# Fitting a nanobody to shikimate kinase

A surface that mixes oily side chains with charges of both signs poses an awkward problem: a binder must cover the former without stranding the latter away from water. The site here, on shikimate kinase from a Planctomycetaceae bacterium, was such a surface, built mostly from helices.

Target sequence: MIITLIGYRGCGKSSVAPLLADALQCEWVDSDAVIEERAGCSIRQIFESEGETGFRLRETETLQALTAADRASTSGCFVIAAGGGAILAERNRELMKNAGPVVWLDAPDATLAARIAGDINTASRRPSLTGQSVTDEVTAVMSIRRPIYLQTATITVDADANSPDEVCRLILSKLNRGNGAQEVRS

Starting nanobody: DVQLVESGGGLVNPGGSLRLSCAASGRTIRDRLYGWFRQAPGKEREFVVAIVGEDGGNDAVSLEGRFTISRDNAKNTVYLQINSLRPEDTAVYYCASENLSPDYDDDESSPRFYWGQGTLVTVSS

Structure prediction before any mutation:
């Protein structure tokens, strides 16, 4: 069973994925880390040399490798933390949905904006074009992406009101309800 | 920089149809998320429809079936087809594009969002 976590930056994929993998006694990967490993360079360097087109091609190739292999065959499951933009390509959505449950870590736009703004202010790596631009950008992005996350996800969990441990427990409960279809006679 | 220019707005009768265009410059449309939003007088901007996916993909997410989106990669243009127009569809329609730039977040894909200037659609009552 391959479980893919999706959601925008700030939703908690990197915190939840290791907890979920530990609870399921399986491995996990961050798909962006695997992209970098396969490329032999950073995502920044990929953008500089190949542009967004090159990054998106590598993202699809990586998801194909992560979902097409019998990675769950050794431990019975495998967890993927997908990049926030991974759902943008139709092929990626197909790969993730065909591989198993797709879990959307949902949070309000304001929560995501606050978490992203905290990172920008401390790191100075993404100065806002205006003082309100982080909030406006998150709202605009999520207006487009939220329907796509919803369409792609088989499970949705509230990542705002719940700690990473609570989110992990909610995912496990909803996976058991999917397995609770065994209680419904096939 | 990406520039988005909407066109095709105007006055239409209820039940009519209208096709809006969004010409993109500075970037190709094949690798990006493009969408249409609208803002009626006194209301917040709301999502209408988006097209996602790579070249050759036509996956779309829509507010309702009266709104369809398409693209022409050769003209670098995205289209919004509005059918069965209602007075409630009166709004300024905006084309929008999500863009990622390594200049702002090298470790995570953080989008930069671009808006067109809008085109007015008026449905007579």
């Amino acid at each position: 069973m391959i479980i893919t976590l999706i959601g925008y930056r700030g939703c908690g994929k990197s915190s939840v994925a290791p907890l979920l993998a530990d609870a399921l006694q399986c491995e996990w990967v961050d798909s962006d880390a695997v992209i970098e490993e396969r490329a032999g360079c950073s995502i920044r360097q990929i953008f500089e040399s190949e542009g967004e087109t090159g990054f998106r091609l590598r993202e699809t190739e990586t998801l194909q490798a992560l979902t097409a292999a019998d990675r769950a065959s050794t431990s019975g499951c495998f967890v993927i933390a997908a990049g926030g933009g991974a759902i943008l390509a139709e092929r990626n959505r197909e790969l993730m949905k065909n591989a198993g449950p797709v879990v959307w870590l949902d949070a309000p736009d304001a929560t995501l904006a606050a978490r992203i703004a905290g990172d920008i202010n401390t790191a100075s790596r993404r100065p806002s074009l205006t003082g309100q631009s982080v909030t406006d950008e998150v709202t605009a992005v999520m207006s487009i992406r939220r329907p796509i996350y919803l369409q792609t996800a088989t499970i949705t969990v509230d990542a705002d009101a719940n700690s990473p441990d609570e989110v992990c427990r909610l995912i496990l409960s909803k996976l058991n309800r999917g397995n609770g279809a065994q209680e419904v006679r096939s | 920089d990406v520039q988005l220019v909407e066109s095709g707005g105007g006055l239409v009768n209820p039940g009519g149809s209208l096709r809006l265009s969004c010409a993109a410059s500075g970037r190709t449309i094949r690798d990006r998320l493009y969408g249409w939003f609208r803002q009626a007088p006194g209301k917040e901007r709301e999502f209408v429809v988006a097209i996602v996916g790579e070249d050759g993909g036509n996956d779309a997410v829509s507010l309702e079936g009266r709104f369809t989106i398409s693209r022409d990669n050769a003209k670098n243009t995205v289209y919004l087809q509005i059918n069965s127009l209602r007075p409630e569809d009166t709004a300024v329609y905006y084309c929008a594009s999500e863009n990622l730039s390594p200049d702002y977040d090298d470790d995570e894909s953080s989008p930069r969002f671009y808006w067109g200037q809008g085109t007015l659609v008026t449905v007579s009552s």

All structures and binding outcomes here were computed, not measured. Residues are numbered sequentially along each chain, not by an antibody scheme. Mutations were always in the nanobody, and each step was compared with the current lead, the best design up to then.

## Step 1: Asn58→Phe/Phe113→Met

These mutations fell in the binding loops CDR2 and CDR3. The starting design had no reliable placement, so neither old residue had known contacts. The variant was far superior by the score and became the current lead. Met113 lay against the target's Ala140 and Val141, while Phe58 found no consistent partner. Flexible methionine plausibly suited that small hydrophobic patch, though the two effects could not be separated.

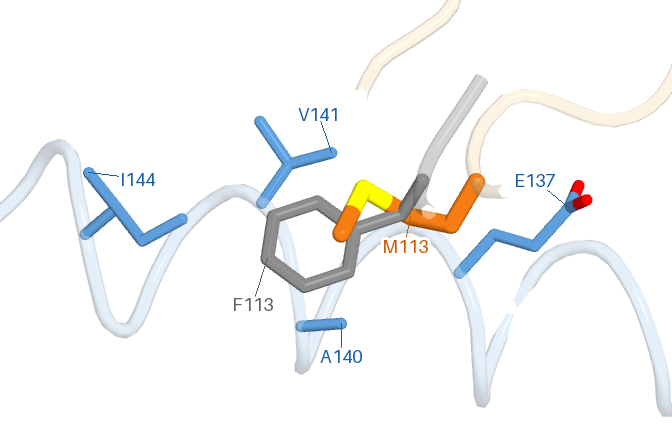
Phe113→Met near target Glu137, Ala140, Val141 and Ile144, with the old side chain gray, the new one orange and the target's residues blue. Each close-up shows one of several predicted models, with close polar atoms joined by dashes; only those that persist from model to model count as bonds in the text.

## Step 2: Arg32→Gly/Asp59→Met/Asp103→Gly

Arg32 grazed the target's Glu52, Asp59 had no lasting contact, and Asp103 bonded to target Tyr8 and Arg145. The score hardly moved, and the lead stayed. Of the new residues, only Gly103 brushed the target, at Arg44. The nanobody shifted and its Arg27 formed a salt bridge with Glu52, perhaps offsetting the losses.

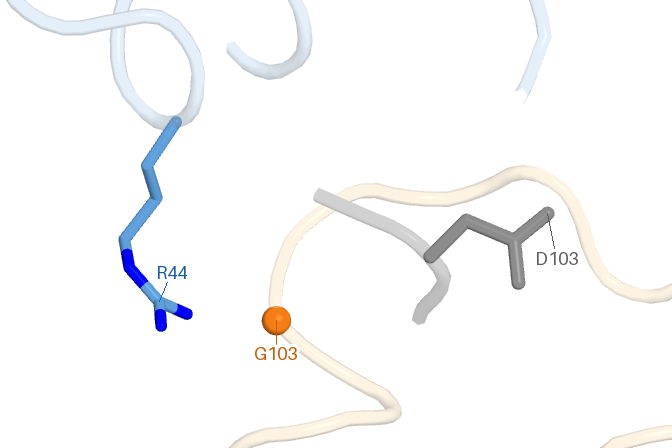
Asp103→Gly near target Arg44, with the old binder laid onto the new pose.

## Step 3: Ser110→Val

Ser110, in CDR3, had no stable partner. The predicted effect was negative, and the mutation was dropped. Valine only skimmed several target residues, including Arg9 and Ile116, while the pose moved and the binder's Arg112 lost hydrogen bonds to Tyr8 and Glu137. Those light touches probably did not repay the disruption.

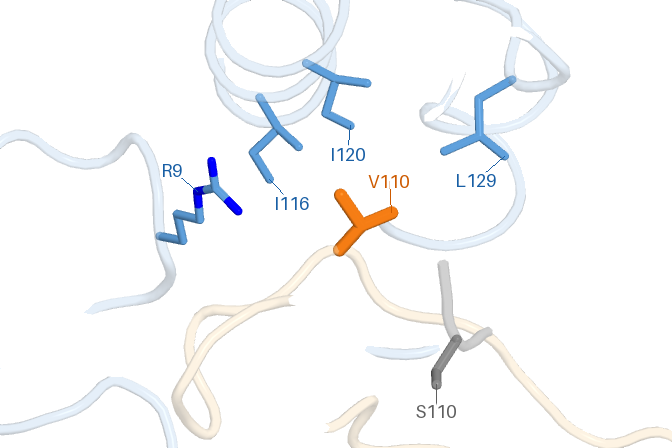
Ser110→Val near target Arg9, Ile116, Ile120 and Leu129, with the old binder laid onto the new pose.

## Step 4: Leu33→Ser

Leu33, in CDR1, rested on the target's Ile144. The variant was expected to be a stronger binder and took over as lead. Serine lightly touched target Leu88 and Ile144, and the binder's Arg27 gained a salt bridge to Glu52. A smaller side chain may have let the loop settle better.

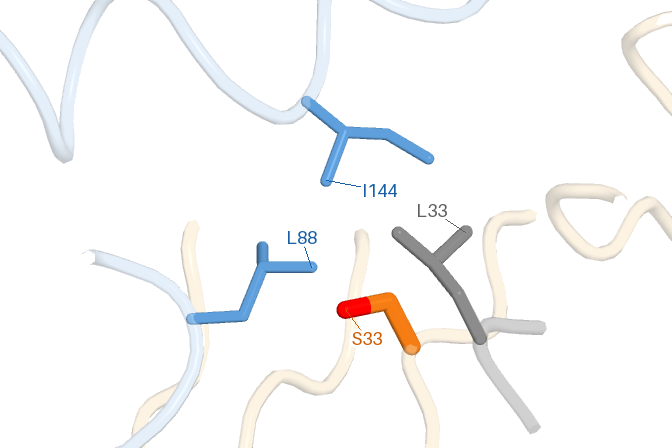
Leu33→Ser beside target Leu88 and Ile144.

## Step 5: Ala50→Val/Gly53→Trp

In CDR2, Ala50 sat against target Ile144, and Gly53 just reached Arg56 and Leu88. The pair was far inferior by the score and was discarded. Val50 still met Ile144 and Trp53 lay on Leu88 and Ala89, but the nanobody moved, and its Arg112 let go of Glu137. The added bulk may have pried the surfaces apart.

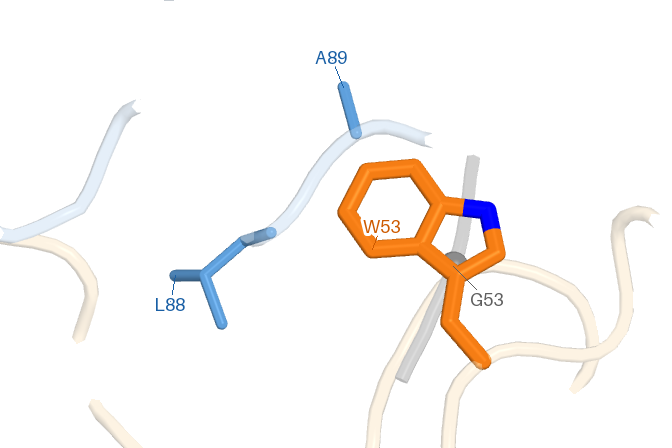
Gly53→Trp beside target Leu88 and Ala89.

## Step 6: Pro102→Trp/Met113→Asn

Pro102 nestled against the target's Ile43, Arg44 and Phe47, while Met113 covered Ala140 and Val141. A much weaker binder was predicted, so the lead was unchanged. The variant could not be placed with confidence. Either a bulky ring at 102 or a polar amide facing the hydrophobic patch could have been responsible.

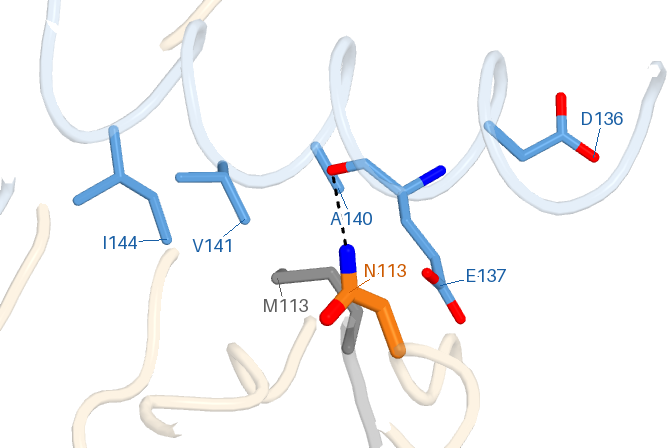
Met113→Asn near target Asp136, Glu137, Ala140, Val141 and Ile144.

## Step 7: Leu100→Asp/Pro102→Ile/Glu108→Asp

Within CDR3, Leu100 leaned on target Glu52, Pro102 on Ile43, Arg44 and Phe47, and Glu108 on nothing consistently. The predicted effect was positive, and all three mutations entered the current lead. Asp100 touched target Phe47 and formed salt bridges with Arg56 and Arg145, despite the like charge of nearby Glu52. Ile102 grazed Arg9, Asp108 stayed free, and the binder's Tyr104 settled onto Asp32 and Phe55. The salt bridges offered a likely explanation, though this step did not isolate them.

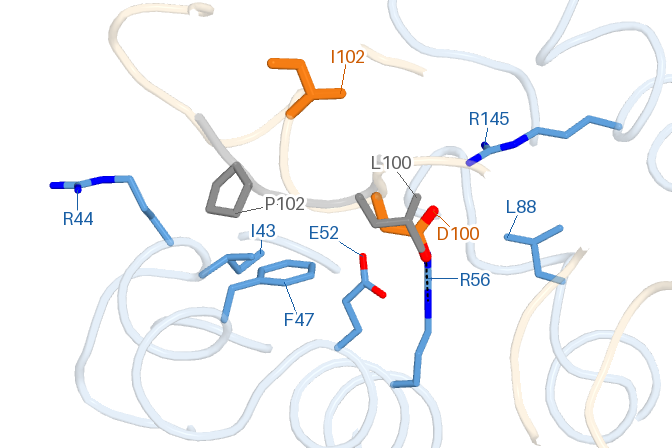
Leu100→Asp/Pro102→Ile among target Ile43, Arg44, Phe47, Glu52, Arg56, Leu88 and Arg145.

## Step 8: Asn99→Ser

Asn99 made only glancing contact with target Glu52. Its replacement was inferior by the score and was not kept. Serine had no steady partner, and the pose shifted. New contacts formed, but the binder's Arg27 lost its bridge to Glu52, and Ser101 left target Phe47. Asparagine may have helped hold CDR3 in shape.

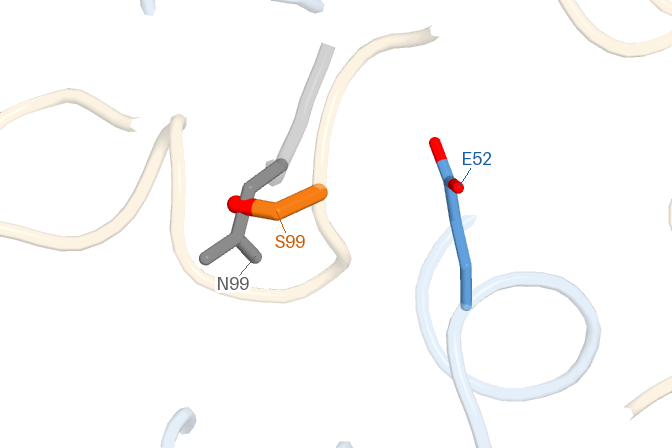
Asn99→Ser near target Glu52.

## Step 9: Val52→Leu

The binder's Val52 lay against target Leu88 and Ile148. The predicted effect was neutral, so valine stayed. Leucine kept only Ile148, while neighbouring CDR2 backbone gained hydrogen bonds to target Glu90 and Arg93, apparently an even trade.

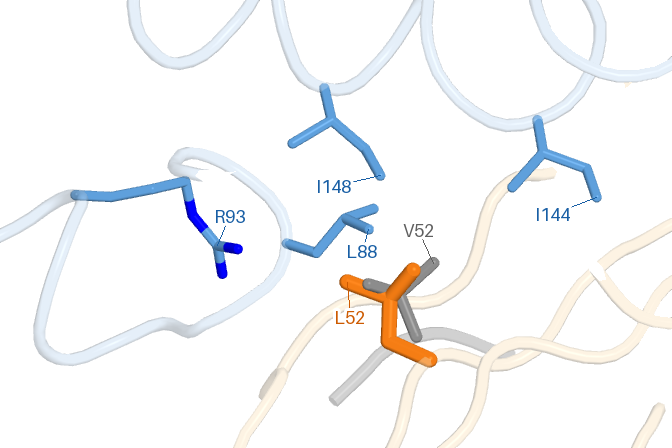
Val52→Leu near target Leu88, Arg93, Ile144 and Ile148.

## Step 10: Tyr104→Asp

Tyr104 hydrogen-bonded to the target's Asp32 and lay against Ile43, Phe47 and Phe55. The variant was expected to bind more weakly and was set aside. Aspartate lost Phe47 and brought negative charge close to target Asp32 and Glu59. Repulsion and the missing ring probably outweighed a new salt bridge from the binder's Asp55 to Arg93.

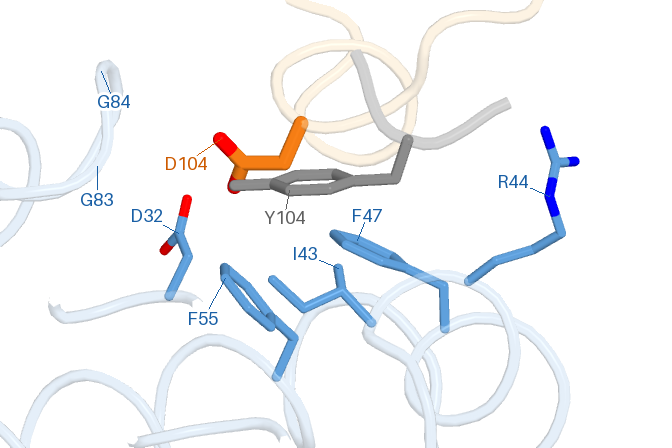
Tyr104→Asp among target Asp32, Ile43, Arg44, Phe47, Phe55, Gly83 and Gly84.

## Step 11: Ser101→Glu

Ser101 touched the target's Phe47. By the score this was a tie, and the lead stood. Glutamate kept that contact but found no salt bridge, and the binder's Glu98 slipped off Val141. The position seemed to tolerate a longer side chain without rewarding it.

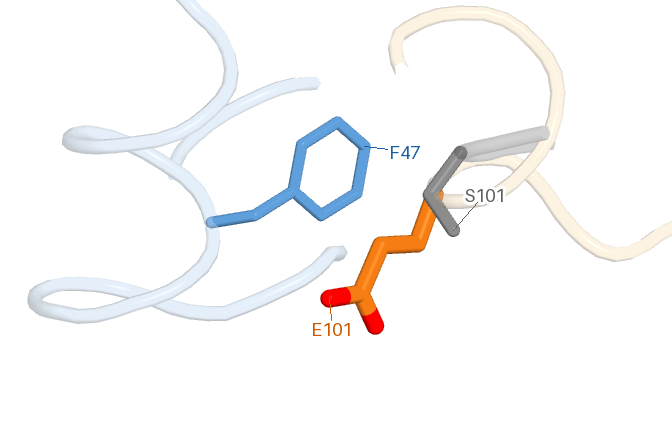
Ser101→Glu beside target Phe47.

## Step 12: Val52→Leu/Met113→Ile

Val52 contacted target Leu88 and Ile148, and Met113 contacted Ala140 and Val141. This combination was inferior by the score and went no further. Leu52 again held only Ile148, while Ile113 kept methionine's partners and added Glu137. Since Leu52 alone had been neutral, suspicion fell on isoleucine, whose branched shape may have fitted less well.

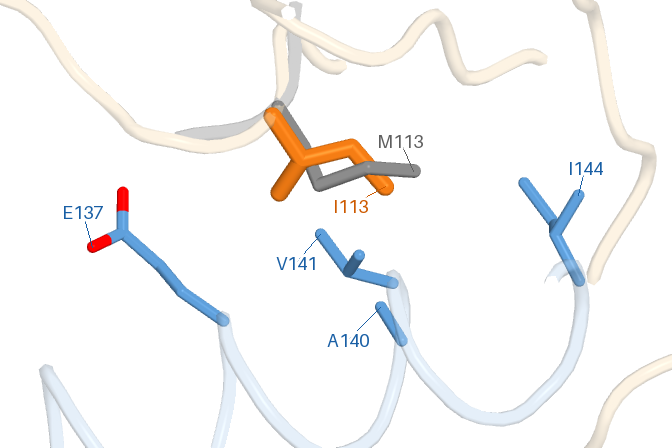
Met113→Ile near target Glu137, Ala140, Val141 and Ile144.

## Step 13: Glu54→Asp/Asn99→Ser/Ser110→Val

Of these three, only Asn99 regularly reached the target, faintly, at Glu52. The predicted effect was negative, and none was retained. Asp54 and Ser99 had no stable partners, while Val110 met target Leu129. The pose changed, pulling Ser101 off target Phe47 and Tyr104 off Asp32. The result agreed with the earlier setbacks for Ser99 and Val110 individually.

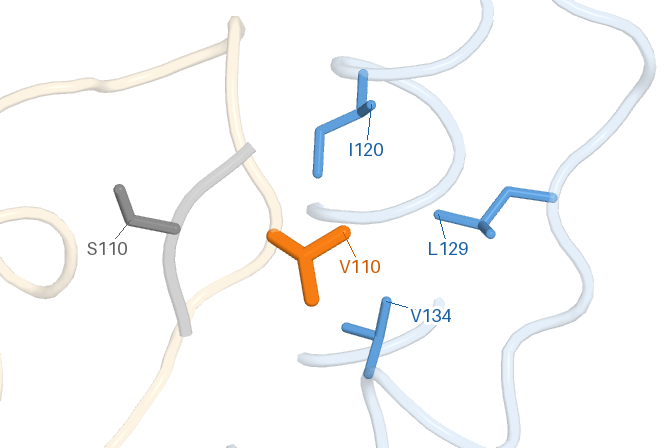
Ser110→Val near target Ile120, Leu129 and Val134, with the old binder laid onto the new pose.

## Step 14: Gly35→Gln/Phe58→Tyr

Gly35 sat just within reach of target Ile144, and Phe58 by now lay on Pro147, Ile148 and Gln151. The variant was far inferior by the score and was rejected. No dependable pose emerged. Glutamine may have lacked room, or tyrosine's hydroxyl may have suited the largely nonpolar patch poorly.

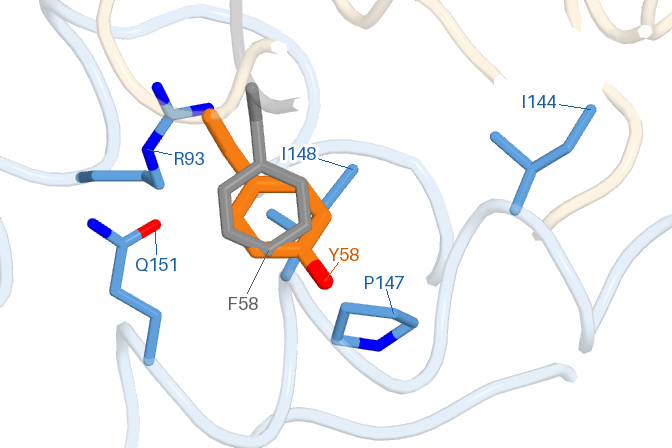
Phe58→Tyr near target Arg93, Ile144, Pro147, Ile148 and Gln151, with the variant laid onto the earlier design's pose.

## Step 15: Ser33→Leu/Asn99→Asp/Ser101→Ile

Ser33 brushed target Leu88 and Ile144, Asn99 brushed Glu52, and Ser101 met Phe47. The predicted effect was strongly negative, leaving the lead in place. Leu33 pressed on Ile144 and Ile101 on Phe47, but Asp99 had no partner and the nanobody shifted. Undoing step 4 and again replacing Asn99 could both have contributed.

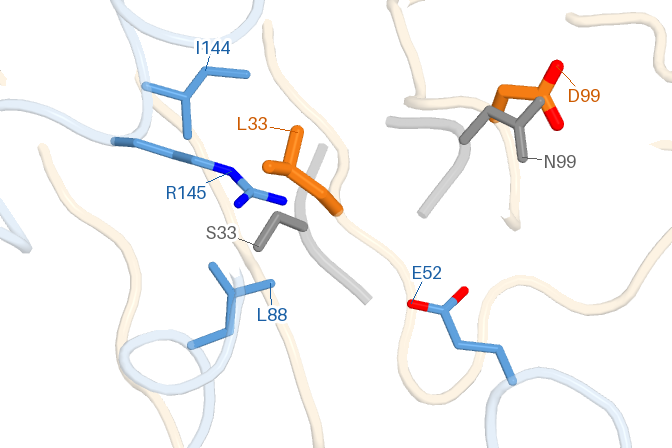
Ser33→Leu/Asn99→Asp near target Glu52, Leu88, Ile144 and Arg145.

## Step 16: Asp100→Lys

Asp100 bridged the target's Arg56 and Arg145. With its charge reversed, the design was expected to be a much weaker binder, and aspartate was kept. Lysine reached target Phe55, Gly85 and Leu88 and paired with Glu59, yet it gave up both arginine bridges and put positive charge beside Arg56. This suggested that matching the arginines mattered more than finding new neighbours.

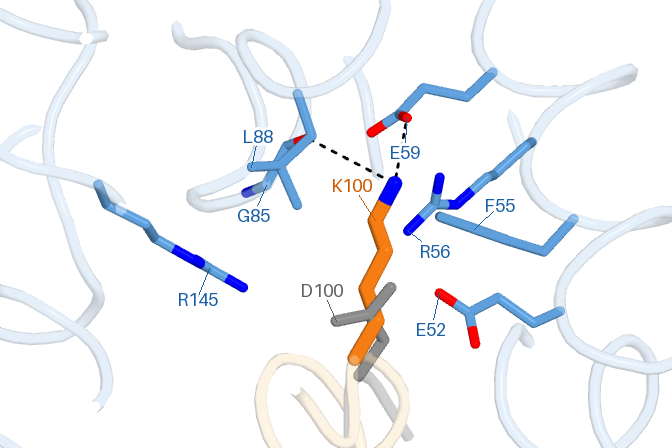
Asp100→Lys among target Glu52, Phe55, Arg56, Glu59, Gly85, Leu88 and Arg145.

## Step 17: Glu98→Gly/Ser101→Thr

Glu98 lay against target Val141 and formed a salt bridge with Arg145, while Ser101 touched Phe47. The score marked the pair as far inferior, and it was not adopted. Neither new residue held a contact, and the pose moved. Losing the salt bridge was a plausible cause, though threonine could not be cleared.

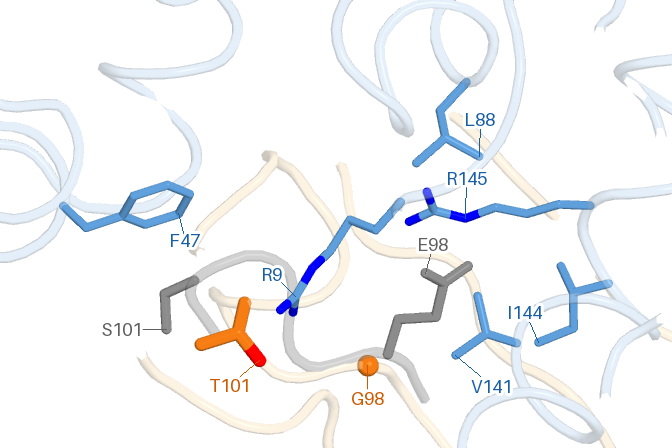
Glu98→Gly/Ser101→Thr near target Arg9, Phe47, Leu88, Val141, Ile144 and Arg145.

## The final design

The best design came from step 7 and carried Leu33→Ser/Asn58→Phe/Leu100→Asp/Pro102→Ile/Glu108→Asp/Phe113→Met. It was far superior to the start by the score, with a confidently predicted interface.

Final nanobody: DVQLVESGGGLVNPGGSLRLSCAASGRTIRDRSYGWFRQAPGKEREFVVAIVGEDGGFDAVSLEGRFTISRDNAKNTVYLQINSLRPEDTAVYYCASENDSIDYDDDDSSPRMYWGQGTLVTVSS

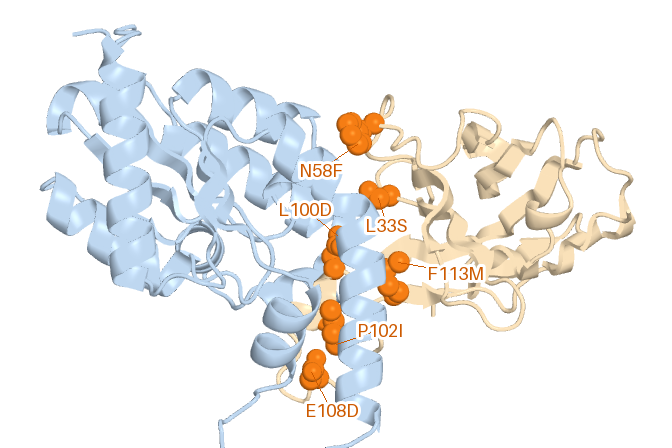
The final complex, with the target pale blue, the binder pale orange and side chains that differ from the start as orange spheres.

## What this target wants

The predictions favored acidic side chains at binder positions 98 and 100, facing the target's Arg145 and Arg56. Nearby, target Glu52 paired with the binder's Arg27 and Arg32, although Arg32 appeared replaceable. At 104, tyrosine offered both a ring for the target's Ile43, Phe47 and Phe55 and a hydrogen bond for Asp32.

Along the target helix from Ala140 to Gln151, the models favored nonpolar cover: flexible methionine at 113, phenylalanine at 58, alanine at 50, and valine or leucine at 52. The binder's framework residues Phe37, Phe47 and Trp115 extended that surface.

The predictions also favored serine at 33 and asparagine at 99, despite their faint contacts. They argued against positive charge at 100, negative charge at 104 and valine at 110. Less certainly, because these were tested only in combination, they disfavored isoleucine or asparagine at 113 and bulk in place of Gly35 or Gly53.